The target is the carrier domain of linear gramicidin synthase subunit A from Brevibacillus parabrevis.

Target sequence: APTDELEQQLAQVWSHVLGIPQMGIDDHFLERGGDSIKVMQLIHQLKNIGLSLRYDQLFTHPTIRQLKRLLTEQK

Starting antibody Fv, with VH and VL each numbered sequentially: VH: QVQLVQSGAEVKKPGASVKVSCKASGYNINKGSLHWVRQAPGQGLEWMGWILPGLGFTNYAQKVQGRVTMTADTSTSTAYMDLRSLRSDDTAVYYCARSSIRRGLDVWGQGTTVTVSS VL: DIVMTQTPLSLSVTPGQPASISCKSSQSVVDYNGDNLLYWYLQKPGQPPQLLIYEASNRFSGVPDRFSGSGSGTDFTLKISRVEAEDVGIYYCMQRRNLPLTFGQGTKVEIK

Backbone model:
């Protein structure tokens, strides 16, 4: 389950884009109803909070855990 | 360079409301979250919640849930914390603080003293 | 809520001598990536808190190298190798592993 600040923020954005009430830390974006259009929506929403991601990065990091690792490694 | 500048001190009676502002300069408040933390006289630090200004998403500490509203105006780079139904134990210095992905609460406002007395 | 416990609550230190502050959390503050989400702040008299150490052991920009943090999991230590007059204030540890964010009670450091 999302527990820290960044995980919960990412979970809120995921849940908003996918239209679902909760998102687990290891839930796969595409398995929870995501598609290429929703990936673009997610990138847009993340940019609104200062997180810039490429399209390919989201497909290679499709869980909150993986994306958090990417974002923290970028600083 | 990066600064958070807060509104001035407030004196309030029990039952009133207070709205504290926090203006950011040197960065865009859309970037990341902004937290509110308070400190009662002679006491430690108590987290009140955060807002994601770019999306308007919030998370409030349970102790103040139902009495607090956090908002932001990204066009003026200003965040607000509105605390209602004030009680004497709400007397504190209220801080806004920027949250960084790696460094946590790395930039703090100067603090706003709110005194609640009958 | 994760409870953060600092010891000692007060230190009186001769200038140039070392100081050590312990912070213990009621639960692990290690995230899913293995990072310790533990932070140290100094609040000088009349000022807001300022960040000293992030993720247990990393000095924030501009923080002198006489400050060091160590520990993992639930047990953490802040050390000041030689205390100077400008180091006077209250030191807080903070965790951001869980919401709500929680702080230790503070350790007041004074010069004697």
């Amino acid at each position: 389950a999302p527990t820290d600040e960044l995980e919960q923020q990412l979970a809120q954005v995921w849940s908003h884009v996918l239209g679902i009430p909760q998102m687990g830390i290891d839930d796969h974006f595409l398995e929870r109803g995501g598609d290429s259009i929703k990936v673009m929506q997610l990138i847009h929403q993340l940019k609104n909070i200062g997180l810039s991601l490429r399209y390919d990065q989201l497909f290679t990091h499709p869980t909150i855990r993986q994306l958090k690792r990417l974002l923290t490694e970028q600083k | 360079q990066v600064q958070l500048v807060q509104s001035g001190a407030e004196v309030k009676k029990p039952g009133a409301s207070v709205k504290v502002s926090c203006k950011a300069s040197g960065y865009n408040i859309n970037k990341g979250s902004l937290h509110w933390v308070r400190q009662a006289p002679g006491q430690g630090l108590e987290w009140m919640g955060w807002i994601l200004p770019g999306l308007g998403f919030t998370n409030y500490a349970q102790k103040v849930q139902g009495r607090v509203t956090m908002t932001a105006d990204t066009s003026t780079s200003t965040a607000y914390m509105d605390l209602r139904s004030l009680r004497s134990d709400d007397t504190a210095v209220y801080y806004c603080a920027r949250s960084s992905i790696r460094r946590g609460l790395d930039v703090w406002g100067q603090g706003t003293t709110v005194t609640v007395s009958s | 809520d994760i409870v953060m416990t600092q010891t000692p609550l007060s230190l009186s230190v001769t200038p140039g001598q070392p100081a050590s502050i312990s912070c213990k959390s009621s639960q692990s503050v290690v995230d899913y990536n293995g990072d310790n989400l533990l932070y140290w702040y100094l609040q000088k008299p009349g000022q807001p808190p300022q960040l000293l150490i992030y993720e247990a052991s990393n000095r924030f920009s501009g923080v002198p190298d006489r400050f060091s943090g160590s520990g993992s999991g639930t047990d953490f230590t802040l050390k000041i190798s030689r205390v100077e007059a400008e180091d006077v204030g209250i030191y807080y540890c903070m965790q951001r592993r869980n919401l709500p964010l929680t702080f230790g009670q503070g350790t007041k450091v004074e010069i004697k």

All structures and binding effects described here are computed predictions, not laboratory measurements.

What does N to D at VH position 30 do, where the asparagine only grazes target N48, I49 and G50? Predicted stability is about the same, so the starting design remains the parent sequence. Aspartate is equally peripheral, which may explain why its charge matters little.

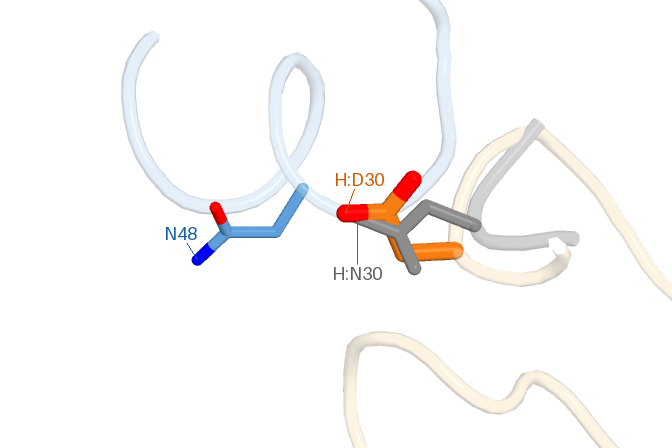
N to D at VH position 30 near target N48, with the old side chain gray, the new one orange and the target blue. Each close-up shows one of several predicted models, with close polar atoms joined by dashes; the text follows the consensus of the predictions, so the two can differ.

VL Y32 lies against target E7, I25 and R65 and hydrogen-bonds to the A1 backbone. What follows from Y to T at position 32? The prediction hardly moves, and the replacement is not kept. Threonine still touches R65 and hydrogen-bonds to target E7 and K68, perhaps offsetting the lost ring.

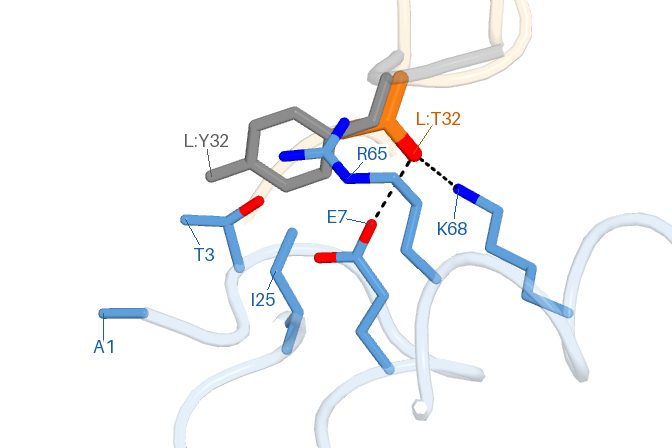
Y to T at VL position 32, with target A1, E7, I25, R65 and K68.

How does R to E at VH position 103 fare together with L to M at VL position 99, when the arginine has no lasting contact and the leucine touches target Q8? The pair is predicted to stabilize the complex, and both enter the parent sequence. VH E103 stays unengaged, while VL M99 reaches target D4, E5 and Q8 and forms a backbone hydrogen bond with T3. Methionine looks the likelier contributor, but this trial cannot separate them.

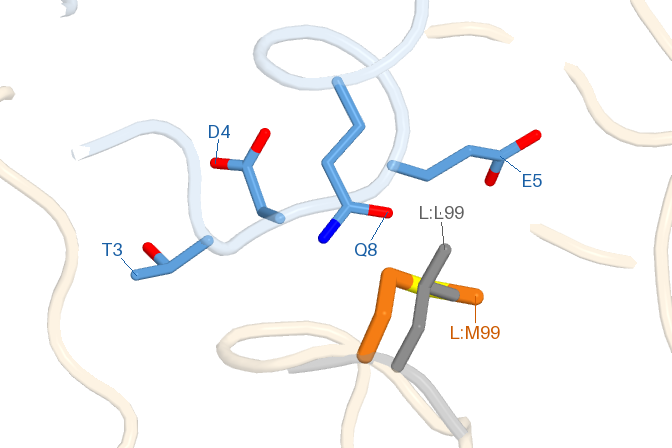
L to M at VL position 99, with target T3, D4, E5 and Q8.

VL N98 brushes target T3. What about N to H at position 98? Histidine is predicted to stabilize the complex and is carried forward. It too only brushes T3, and although VL L37 regains contact with target D4, the contacts offer no clear explanation.

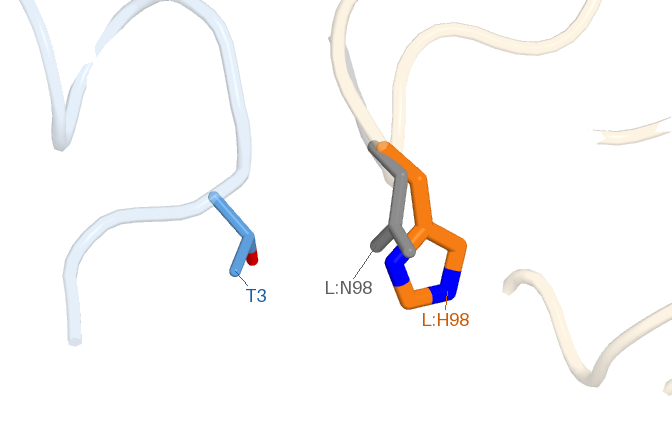
N to H at VL position 98, with target T3.

What happens with F to L at VH position 57, whose ring rests on target Q12, V13 and H16? This is predicted to destabilize the complex, so phenylalanine stays. Leucine keeps Q12 and V13 but misses H16. Despite new contacts by its neighbours, it probably covers this helix less well than a broad ring.

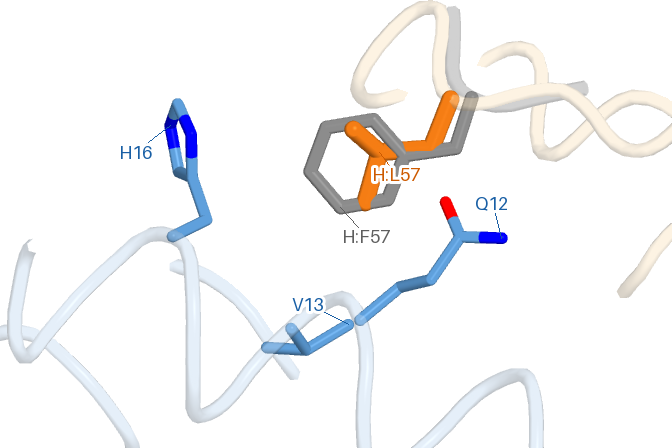
F to L at VH position 57, with target Q12, V13 and H16.

VL M99 spans target D4, E5 and Q8. How does M to L at position 99 compare? The reversal is predicted to destabilize the complex greatly and is dropped. Leucine retains Q8 and the backbone bond to target T3 but loses D4 and E5. This isolates methionine's value, which plausibly comes from its longer, unbranched side chain.

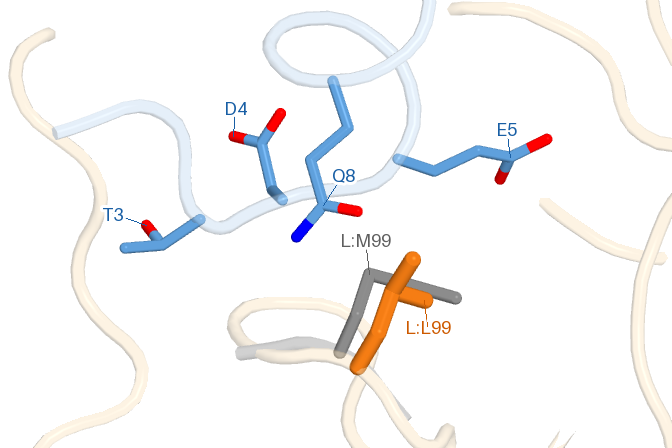
M to L at VL position 99, with target T3, D4, E5 and Q8.

Does R to T at VL position 97 matter, given that the arginine hydrogen-bonds to target T3 and, backbone to backbone, to D4? Computed stability is essentially unchanged, and the parent sequence stands. Threonine bonds to both through its backbone, suggesting that the long side chain is dispensable.

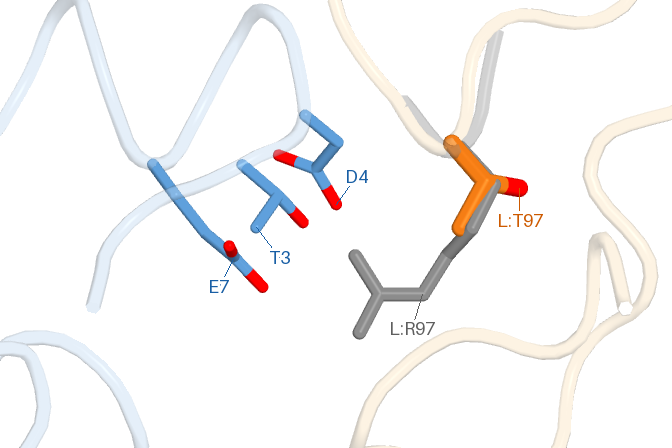
R to T at VL position 97, with target T3, D4 and E7.

VL R96 forms a salt bridge with target E5. What comes of R to K at position 96? Lysine is predicted to destabilize the complex and is not adopted. The bridge survives, but VH K31 loses target G50 and VL L37 loses target D4. Arginine's flat guanidinium group may provide a geometry that charge alone cannot.

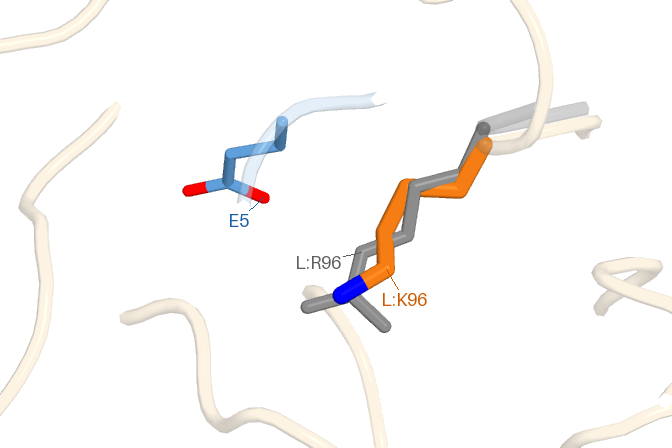
R to K at VL position 96, with target E5.

What is the effect of I to A at VH position 101, which sits against target T72 and K75? Strong destabilization is predicted, so isoleucine remains. Alanine makes no lasting contact, and VH R102 loses its bond to the T72 backbone and its packing with K75, whose like charge remains close. Isoleucine's bulk probably helps seat this loop.

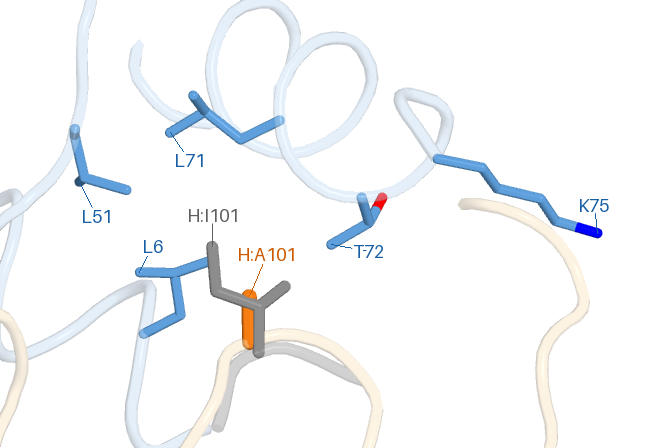
I to A at VH position 101, with target L6, L51, L71, T72 and K75.

VH F57 covers target Q12, V13 and H16. How does F to Q at position 57 turn out? It is predicted to destabilize the complex severely and is discarded. Glutamine touches only Q12, and VH H35, W50 and L52 also lose packing. Together with the leucine trial, this suggests that both breadth and nonpolar character count.

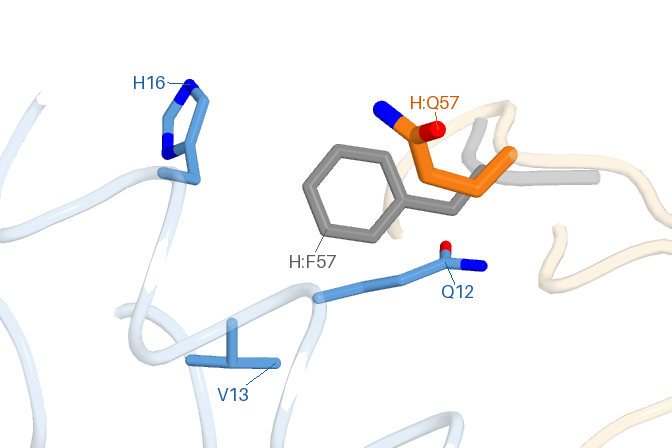
F to Q at VH position 57, with target Q12, V13 and H16.

What about K to L at VH position 31, where lysine leans on target G50? The predicted effect is neutral, and lysine is retained. Leucine merely skims target I49 and G50, so the original contact seems to contribute little.

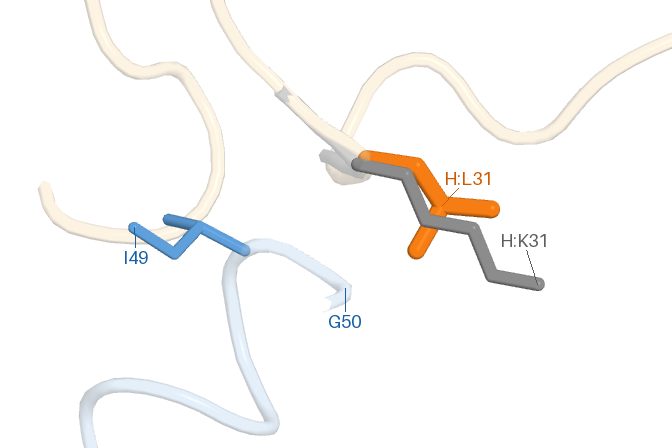
K to L at VH position 31, with target I49 and G50.

VH G32 shares a backbone hydrogen bond with target I49, while VL R97 bonds to target T3 and D4. What if G to N at VH position 32 accompanies R to H at VL position 97? Together they are predicted to destabilize the complex, and neither is kept. The I49 and D4 bonds disappear, as does the bond from VH S33 to target Q9, though histidine's backbone holds T3. Either replacement could be responsible.

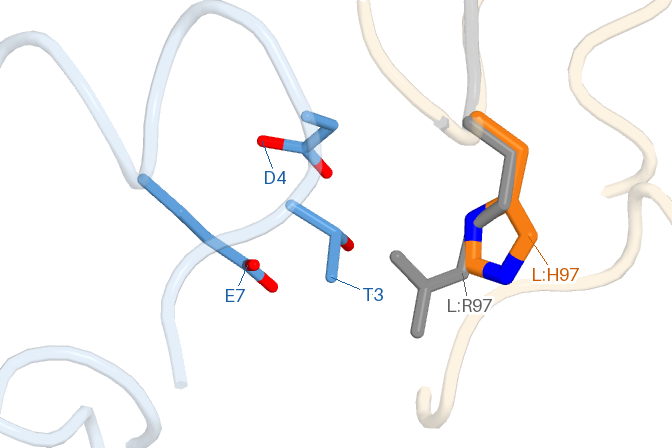
R to H at VL position 97, with target T3, D4 and E7.

How does G to L at VH position 32 fare alone, replacing that same glycine bonded to target I49? A slight destabilization is predicted, leaving the parent sequence as it is. Leucine only grazes I49, without the backbone bond. Since asparagine also lost it, a side chain here may hinder close approach.

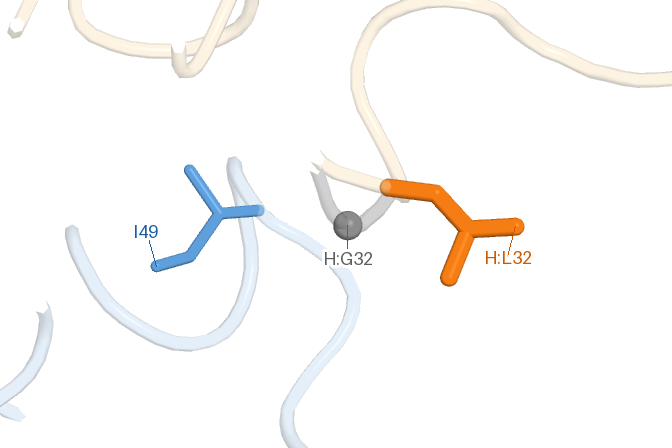
G to L at VH position 32, with target I49.

In the current parent sequence, VL Y32 touches target E7, I25 and R65. What does Y to T at position 32 do in this setting? It is predicted to stabilize the complex slightly and is adopted. Threonine keeps R65 and hydrogen-bonds to target K68. Tyrosine had already lost its bond to target A1, so removing it may cost less than before.

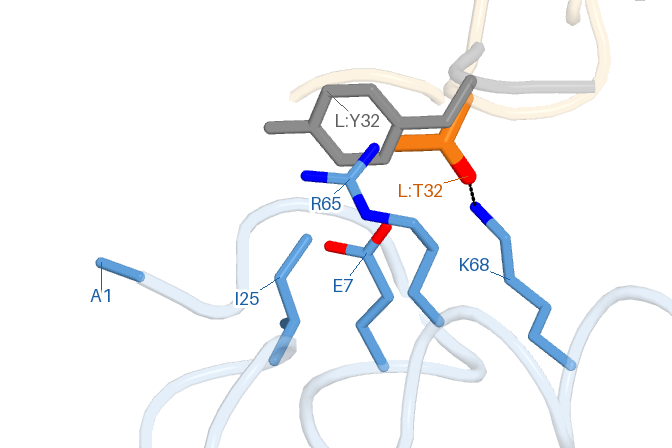
Y to T at VL position 32, with target A1, E7, I25, R65 and K68.

What results from L to Y at VH position 55, where leucine nestles against target Q45 and I49? Tyrosine is predicted to destabilize the complex greatly, so leucine stays. Yet the ring touches target Q45, N48 and I49, with hydrogen bonds to Q45 and N48. These contacts do not explain the loss, although accommodating a larger, more polar group may be costly.

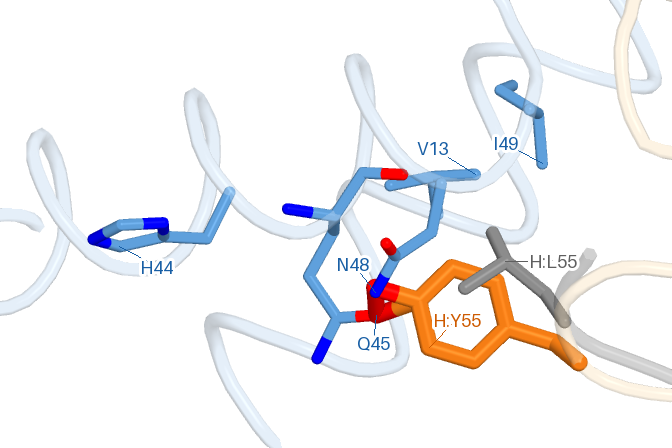
L to Y at VH position 55, with target Q45, N48 and I49.

And if L to Y at VH position 55, beside target Q45 and I49, is paired with H to L at VL position 98, which skims target T3? Large destabilization is again predicted, and both are dropped. VL L98 settles against T3, while VH Y55 spreads onto target V13 and H16 and VH F57 loses V13, hinting at crowding. Tyrosine alone was already costly, so leucine's effect is unclear.

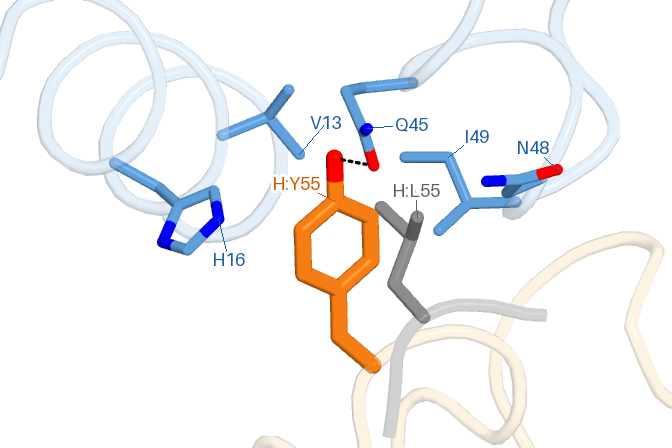
L to Y at VH position 55, with target V13, H16, Q45, N48 and I49.

VL T32 touches target R65 and hydrogen-bonds to K68. What does T to S at position 32 bring? The complex is predicted to be about as stable as before, and threonine remains. Serine keeps R65 but loses the K68 bond, suggesting that this bond is not decisive.

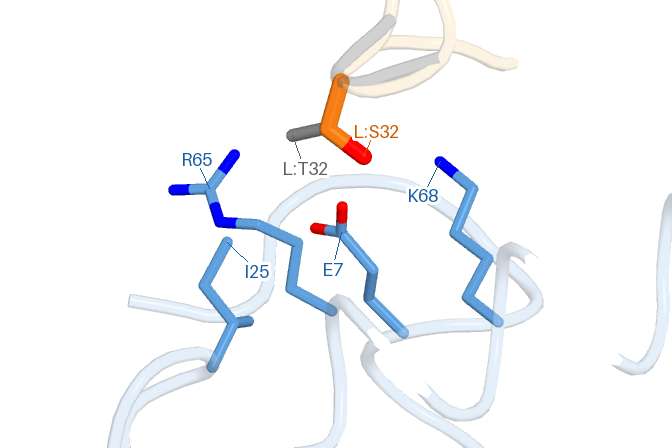
T to S at VL position 32, with target E7, I25, R65 and K68.

The best design carries R to E at VH position 103 and, in VL, Y to T at position 32, N to H at position 98 and L to M at position 99. Its interface is confidently modelled, and its complex is predicted to be far more stable than the starting one.

Final sequence: VH: QVQLVQSGAEVKKPGASVKVSCKASGYNINKGSLHWVRQAPGQGLEWMGWILPGLGFTNYAQKVQGRVTMTADTSTSTAYMDLRSLRSDDTAVYYCARSSIREGLDVWGQGTTVTVSS VL: DIVMTQTPLSLSVTPGQPASISCKSSQSVVDTNGDNLLYWYLQKPGQPPQLLIYEASNRFSGVPDRFSGSGSGTDFTLKISRVEAEDVGIYYCMQRRHMPLTFGQGTKVEIK

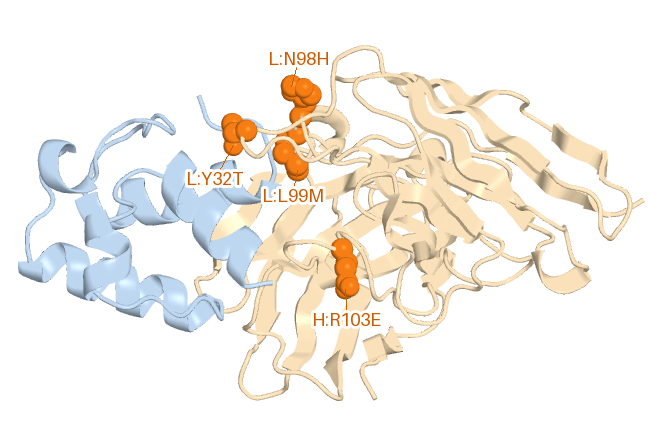
The final complex, with the target pale blue, the binder pale orange and the changed side chains as orange spheres.

What does this target want from a binder? The predictions favor well-fitted nonpolar side chains: an aromatic ring at VH 57 over target Q12, V13 and H16, isoleucine's bulk at VH 101 near target K75, leucine at VH 55 against target Q45 and I49, and methionine at VL 99 along target D4, E5 and Q8. They also favor arginine at VL 96 for target E5, glycine at VH 32 beside the target I49 backbone and, for unclear reasons, histidine at VL 98. VH S33, H35 and S99 also hydrogen-bond to target E5 but were not varied.

VH 30, VH 31 and VL 32 tolerate the replacements tried, and VL 97 accepts threonine. The predictions argue against shrinking VH 57 or VH 101, placing tyrosine at VH 55, or treating lysine at VL 96 and leucine at VL 99 as harmless stand-ins.